The starting design is an 86-residue helical minibinder that rests its first two helices against its target, a tail assembly chaperone. All structures and outcomes here are computed predictions, untested by experiment.

Target: MAYRITPAHSEKAKVQIEFEAEDGTIHTLNVRKWHYRPKAVVLESLKWVTEQEALVKSGERKDEPTDLDLMVFTLGLVQPDLAPIVEQLSLGEQFEIWQAWTGAITADDTDTSGATAAPADEAPEAS

Starting design: SKKEKQAGTLFLQAQESLARLREIRAEVRELEAKGGEAYERAKRKFEKWGAYFAVQKDFFANLLEENGIVNEEYQDFIKEMEAFLA

Predicted structure:
Amino acid sequence: MAYRITPAHSEKAKVQIEFEAEDGTIHTLNVRKWHYRPKAVVLESLKWVTEQEALVKSGERKDEPTDLDLMVFTLGLVQPDLAPIVEQLSLGEQFEIWQAWTGAITADDTDTSGATAAPADEAPEAS
Amino acid sequence: SKKEKQAGTLFLQAQESLARLREIRAEVRELEAKGGEAYERAKRKFEKWGAYFAVQKDFFANLLEENGIVNEEYQDFIKEMEAFLA
Repeated sequence: MAYRITPAHSEKAKVQIEFEAEDGTIHTLNVRKWHYRPKAVVLESLKWVTEQEALVKSGERKDEPTDLDLMVFTLGLVQPDLAPIVEQLSLGEQFEIWQAWTGAITADDTDTSGATAAPADEAPEAS
Repeated sequence: SKKEKQAGTLFLQAQESLARLREIRAEVRELEAKGGEAYERAKRKFEKWGAYFAVQKDFFANLLEENGIVNEEYQDFIKEMEAFLA
């Protein structure tokens, strides 16, 4: 029996991440899991990081980007309406989104990113 | 359990971050005598990654506590993280 590769466009390769903005509004990110990002998104993010590092060396930017800065930039490519809201979240909230997007943390009953289980939103499924 | 798998993942991530922070700290120490912009950049990098590491430590410790995970290696590492951050 052959090992089947997970298609990047499949529901198994996607994640929904729910967060509350400071005004109480509940938002849901609908993104491909981090390691299933489209190649164009990966390329743009790498170009952005390289550019930021050059700006730090030139003195135009004060701080080198972290993983959370990369996350916020990448979110701007894939969910531009929500990226500014995530950018305003606390460091801890951004960290939690990062853990969910990279698959390090999942909903209690769906903790494996390779499983068929839907992530955090399977509670509505009757079966 | 599923929460124990998540704890293991966070443990490995934190170990990678600590190793990175030790490298950055070595860079800061190496550049200290030279000073200047490269030194200041290294210091800001250390501070920024240090803030990230502090969040990692808190999240990891809270995950263990909230789920009743008792693991001596994890608790020893949390003490190591706290000592580094002190």

On helix 2, binder Y52, V55 and F59 gather around target F95 in a largely hydrophobic patch, while binder R44, K45 and K48 form salt bridges with target D63, E64 and D69, respectively. Helix 1 lies along the target from Q99 to D109. This design is the first running best.

Trial 1 introduces R41K, which is predicted to make the binder bind worse. The arginine leans on target V56 and K57, whereas the lysine variant cannot be placed reliably. Both side chains are positive, so charge alone seems not to account for the difference.

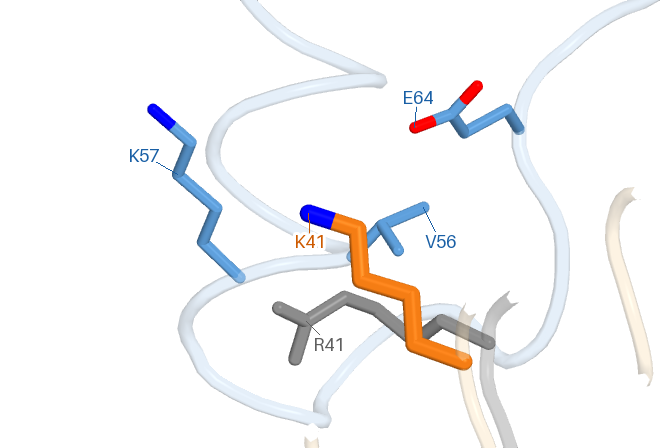
R41K near target V56, K57 and E64, with the old side chain gray, the new one orange and target residues blue. Here and below, any dashes link polar atoms that lie close in one sampled model; the text goes by what most predictions agree on, which may be fewer bonds.

In trial 2, the T9V/K48H/F59Y mutant is expected to bind less avidly than the running best. Binder T9 originally touches target A104, binder K48 pairs with target D69, and binder F59 covers target F95, E96 and I105. The mutant's placement is uncertain. Losing a charge or burying a hydroxyl could hurt, but the edits cannot be separated.

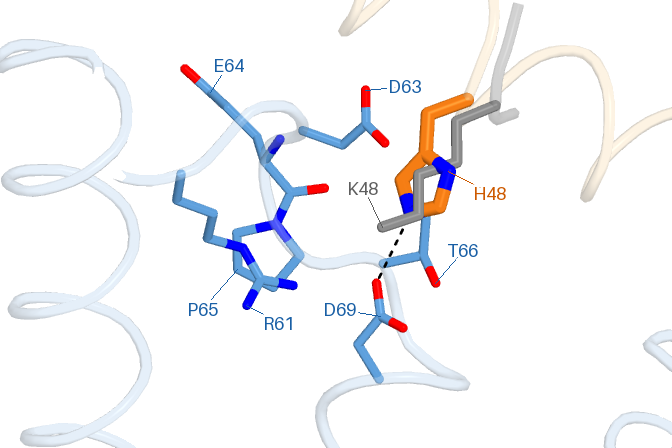
K48H beside target R61, D63, E64, T66 and D69.

In trial 3, the predicted affinity conferred by K48H/Y52W/V55Y trails that of the running best. No dependable pose emerges. Besides again removing the lysine, the edits enlarge both binder residues 52 and 55, which may crowd the surface formed by target L68, L91 and F95.

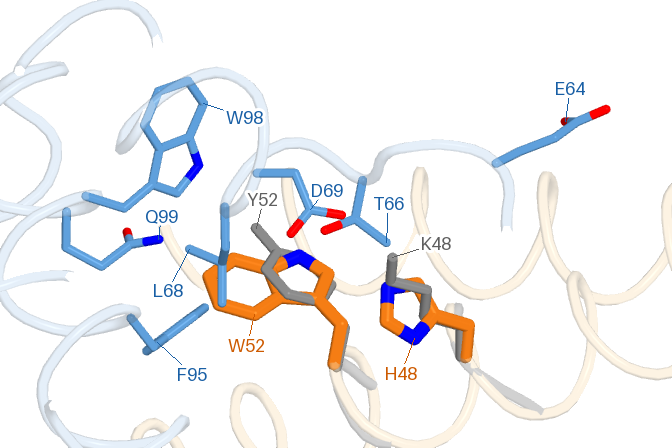
K48H/Y52W laid onto the earlier pose, near target L68, D69, F95 and W98.

For K45N, trial 4 predicts essentially unaltered binding. The salt bridge to target E64 gives way to a hydrogen bond with its backbone. The binder shifts, pairing its R20 with target E64 and its K48 with target D63, which may compensate. The edit is not kept.

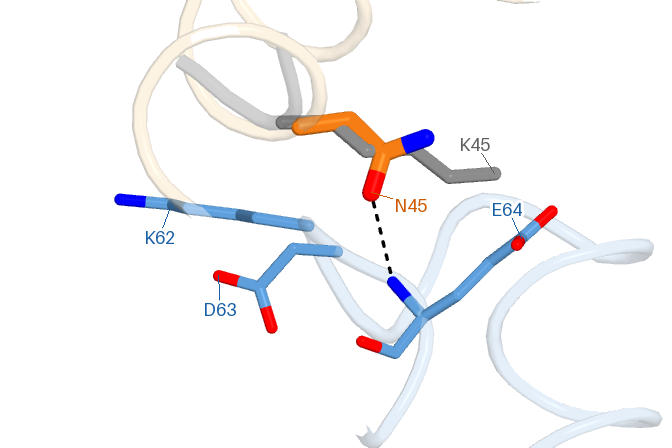
K45N near target K62, D63 and E64, with the old binder laid onto the new pose.

Trial 5 introduces R44L/K48E/Y52F, which makes modelled binding far worse and leaves the pose unresolved. The edits remove the charges that pair with target D63 and D69, along with the hydroxyl available to bond with target W98. A glutamate facing those acids is probably repelled, though its share of the loss is unknown.

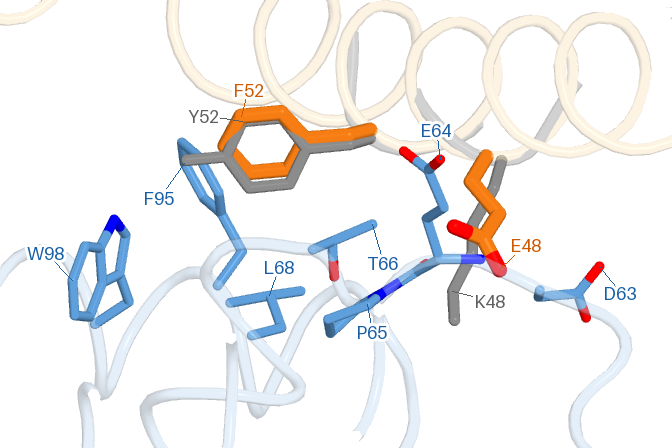
K48E/Y52F laid onto the earlier pose, near target D63, E64, F95 and W98.

In trial 6, the R44W mutant is expected to bind more avidly than the running best. Tryptophan gives up the salt bridge to target D63 and the hydrogen bond to the backbone of target K62, and lies against both residues instead. The binder shifts, and its K48 takes over the pairing with D63. The broad ring may suit this loop, and R44W is carried forward.

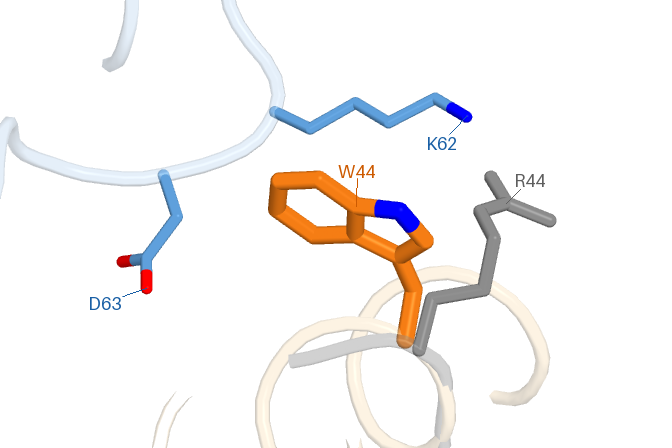
R44W beside target K62 and D63, with the old binder laid onto the new pose.

In trial 7, the computed affinity conferred by K3R/W44R/F77L far exceeds that of the running best. Binder K3 only grazes target T106, but R3 forms a salt bridge with target D108. The restored binder R44 regains its bond to the backbone of target K62, while L77, on binder helix 3, makes no lasting target contact. Since position 44 is back where it began, the gain over the start belongs to K3R, F77L or both. This variant becomes the running best.

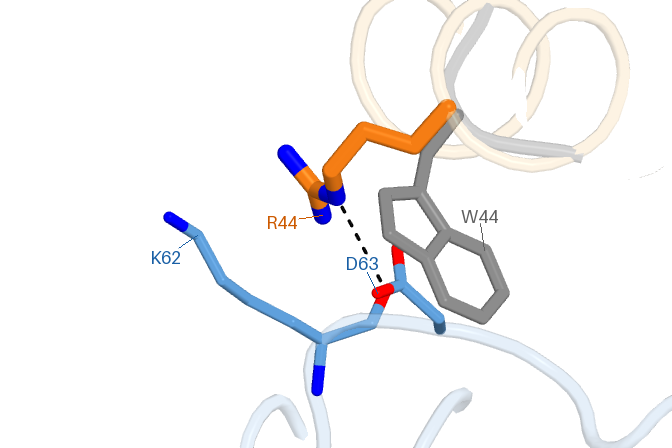
W44R beside target K62 and D63, with the old binder laid onto the new pose.

For K2N/R44Q/F59V, trial 8 predicts severely impaired binding, with no trustworthy pose. Binder K2 can no longer form its salt bridge with target D109, and binder position 44 loses its charge beside the target loop. Valine is probably too small to replace the ring spanning target F95, E96, Q99 and I105, but any of the edits could contribute.

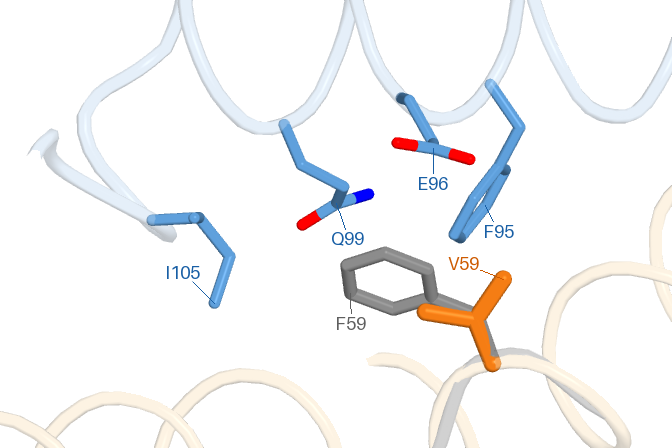
F59V laid onto the earlier pose, among target F95, E96, Q99 and I105.

Trial 9 introduces K79A, which leaves predicted binding about the same. Neither side chain at this helix 3 position steadily touches the target, consistent with the lack of effect. The edit is set aside.

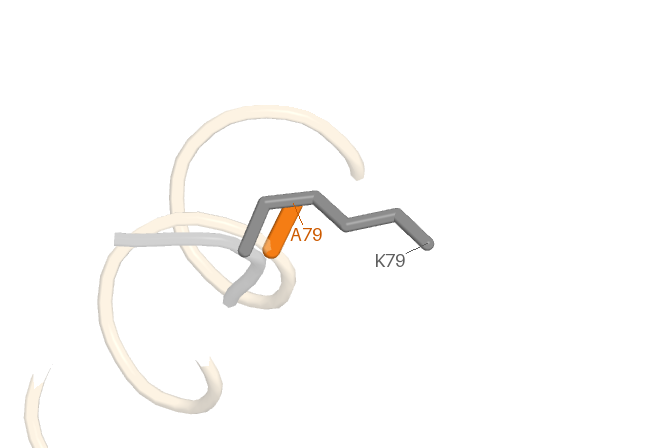
K79A, with no target residue close enough to draw.

In trial 10, the R41P mutant is expected to bind less avidly than the running best. The contact with target V56 disappears. Proline also lacks the backbone hydrogen used in helical bonding, so it may disturb helix 2.

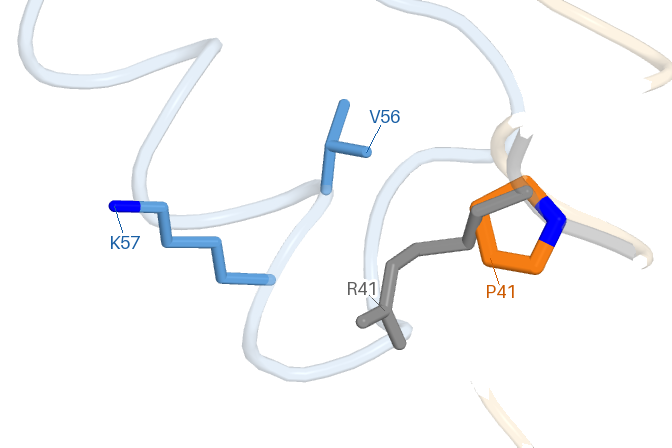
R41P beside target V56 and K57.

In trial 11, the modelled affinity conferred by K48N falls far below that of the running best. The lysine lies along target D63 and T66, bonds to the backbone of target E64 and pairs with target D69. The shorter, neutral asparagine yields no convincing pose, suggesting that reach and charge matter here despite the nearby positive target R61.

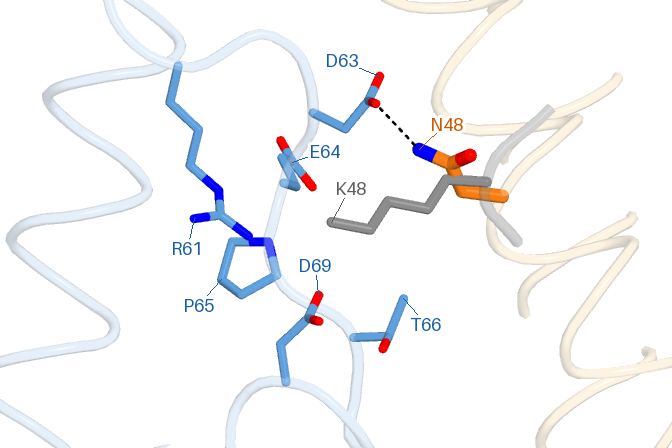
K48N among target R61, D63, E64, T66 and D69.

For K2Y/R41Q/Y52L, trial 12 predicts impaired binding. Binder Y2 rests on target D109 and D111 without the former salt bridge, and binder Q41 trades packing on target V56 for a bond to its backbone. Binder L52 still meets target L68 and F95, but binder V55 loses touch with target G92. The lost charge and the smaller side chain at 52 are both plausible causes.

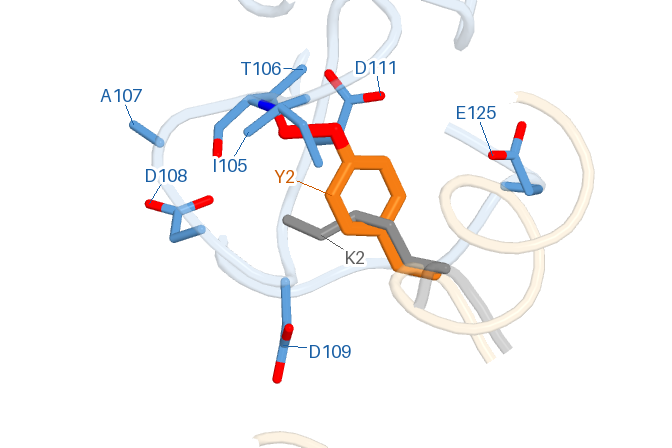
K2Y near target A107, D108, D109 and D111.

Trial 13 introduces K48A, which makes computed binding worse. Alanine only brushes target E64 and T66 and cannot pair with target D69. Gains elsewhere, including a hydrogen bond from binder Y52 to target W98, apparently fail to compensate. Alanine costs less than asparagine, so side-chain length alone does not set the penalty.

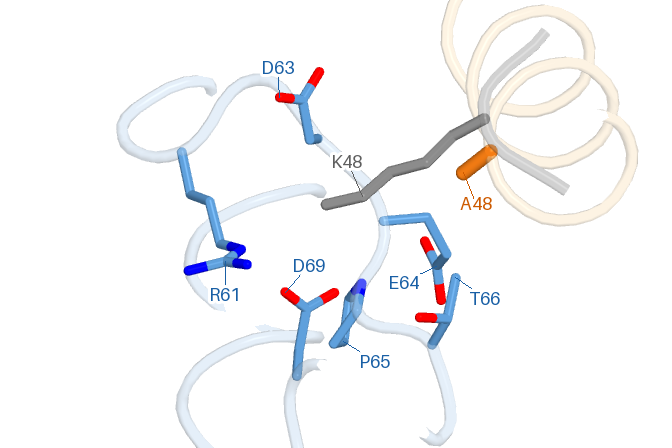
K48A among target R61, D63, E64, T66 and D69.

In trial 14, the K2R/Q6A/K45R mutant is expected to bind far less avidly than the running best. Binder R45 preserves the salt bridge with target E64, but binder R2 loses the bonds to target A107 and D109. Binder A6 gives up close packing on target I105 and the hydrogen bond to target T106. These losses point toward helix 1 without isolating either edit there.

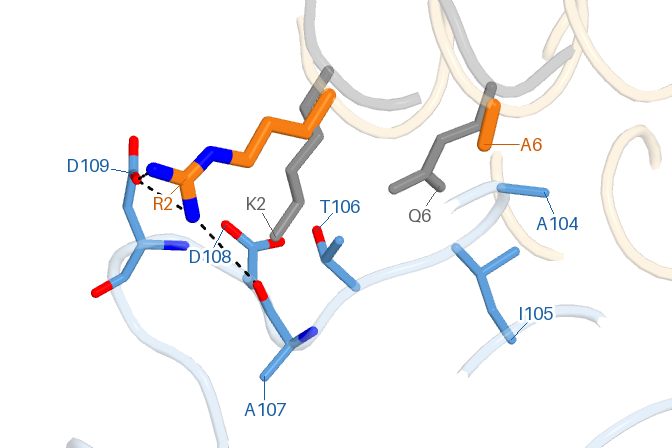
K2R/Q6A along target A104 through D109.

In trial 15, the predicted affinity conferred by L63F exceeds that of the running best. Leucine scarcely reaches target I105, whereas phenylalanine settles against it. Sitting a helical turn beyond binder F59, the larger ring probably extends the hydrophobic patch. L63F is carried forward.

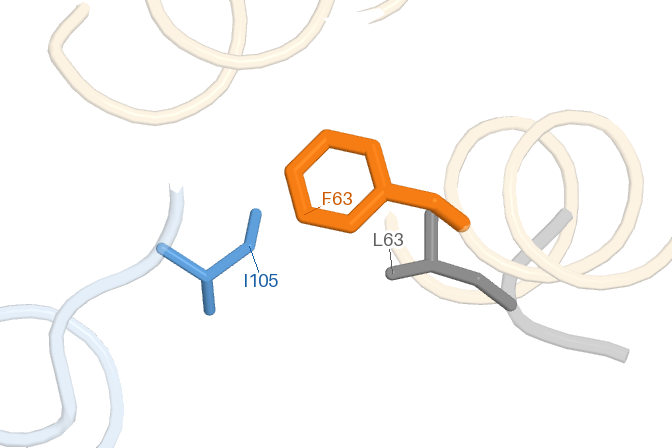
L63F beside target I105.

For K5E/G50S/K79A, trial 16 predicts practically unaltered binding. These positions, on helices 1, 2 and 3 respectively, have no persistent contact with the target before or after. The edits are not retained.

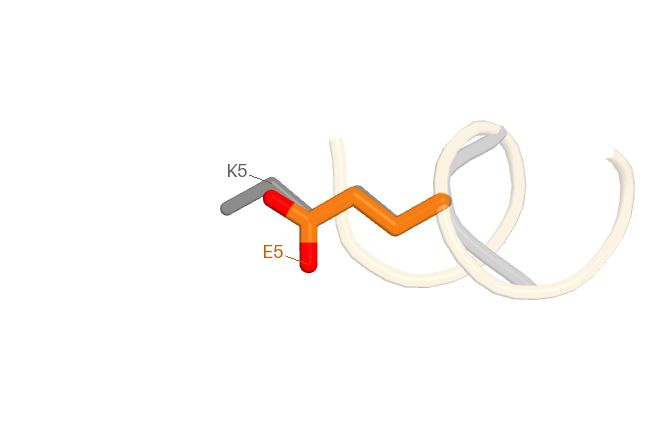
K5E, with no target residue close enough to draw.

Trial 17 introduces R44D, which is predicted to weaken binding. Aspartate still touches target K62 but loses the bond to its backbone and brings a negative charge close to target D63. Binder K2 also loses its salt bridge with target D109. Since neutral tryptophan is favored at 44 in an earlier background, repulsion seems a likelier cause than a strict need for arginine.

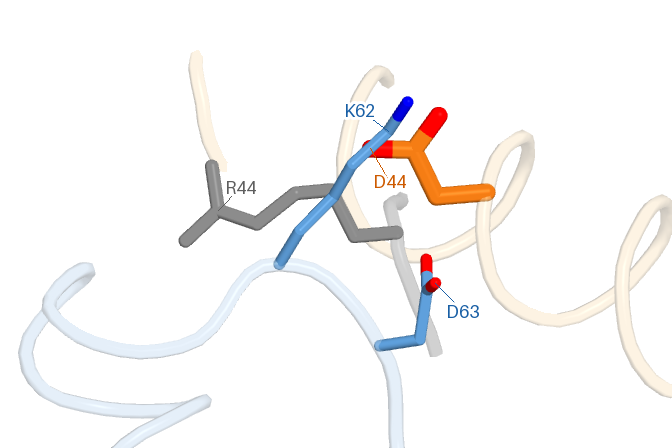
R44D beside target K62 and D63.

The overall best is the trial 15 design, which carries K3R/L63F/F77L relative to the start. It is predicted to bind far better than the starting design, and its interface is modelled with confidence.

Final design: SKREKQAGTLFLQAQESLARLREIRAEVRELEAKGGEAYERAKRKFEKWGAYFAVQKDFFANFLEENGIVNEEYQDLIKEMEAFLA

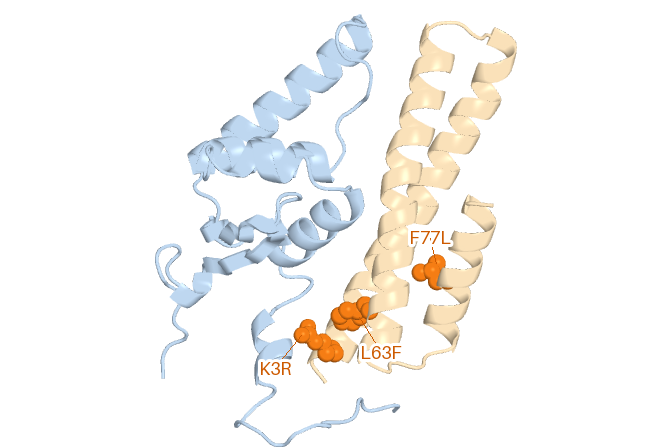
The final complex, with the target pale blue, the binder pale orange and side chains that differ from the start as orange spheres.

Against this target, the predictions favor a helix 2 that offers positive charge to the acidic stretch and bulky hydrophobic groups to the neighboring patch. The clearest preference is for lysine at binder position 48, reaching target D69. Binder position 41 favors arginine over lysine or proline, while 44 accepts arginine or tryptophan and 45 accepts lysine or asparagine. Binder Y52, V55 and F59 cover target F95, although none is tested alone, and phenylalanine at binder position 63 adds packing on target I105.

On helix 1, the favored arrangement pairs binder K2 with target D109, while binder R3 and Q6 hydrogen-bond to target T106 in the final complex. The benefit of R3 cannot be separated from that of binder L77. The predictions argue against acidic side chains facing the acidic loop, short neutral ones at 48 and, more tentatively, resizing the residues around target F95 or stripping helix 1 of its polar contacts.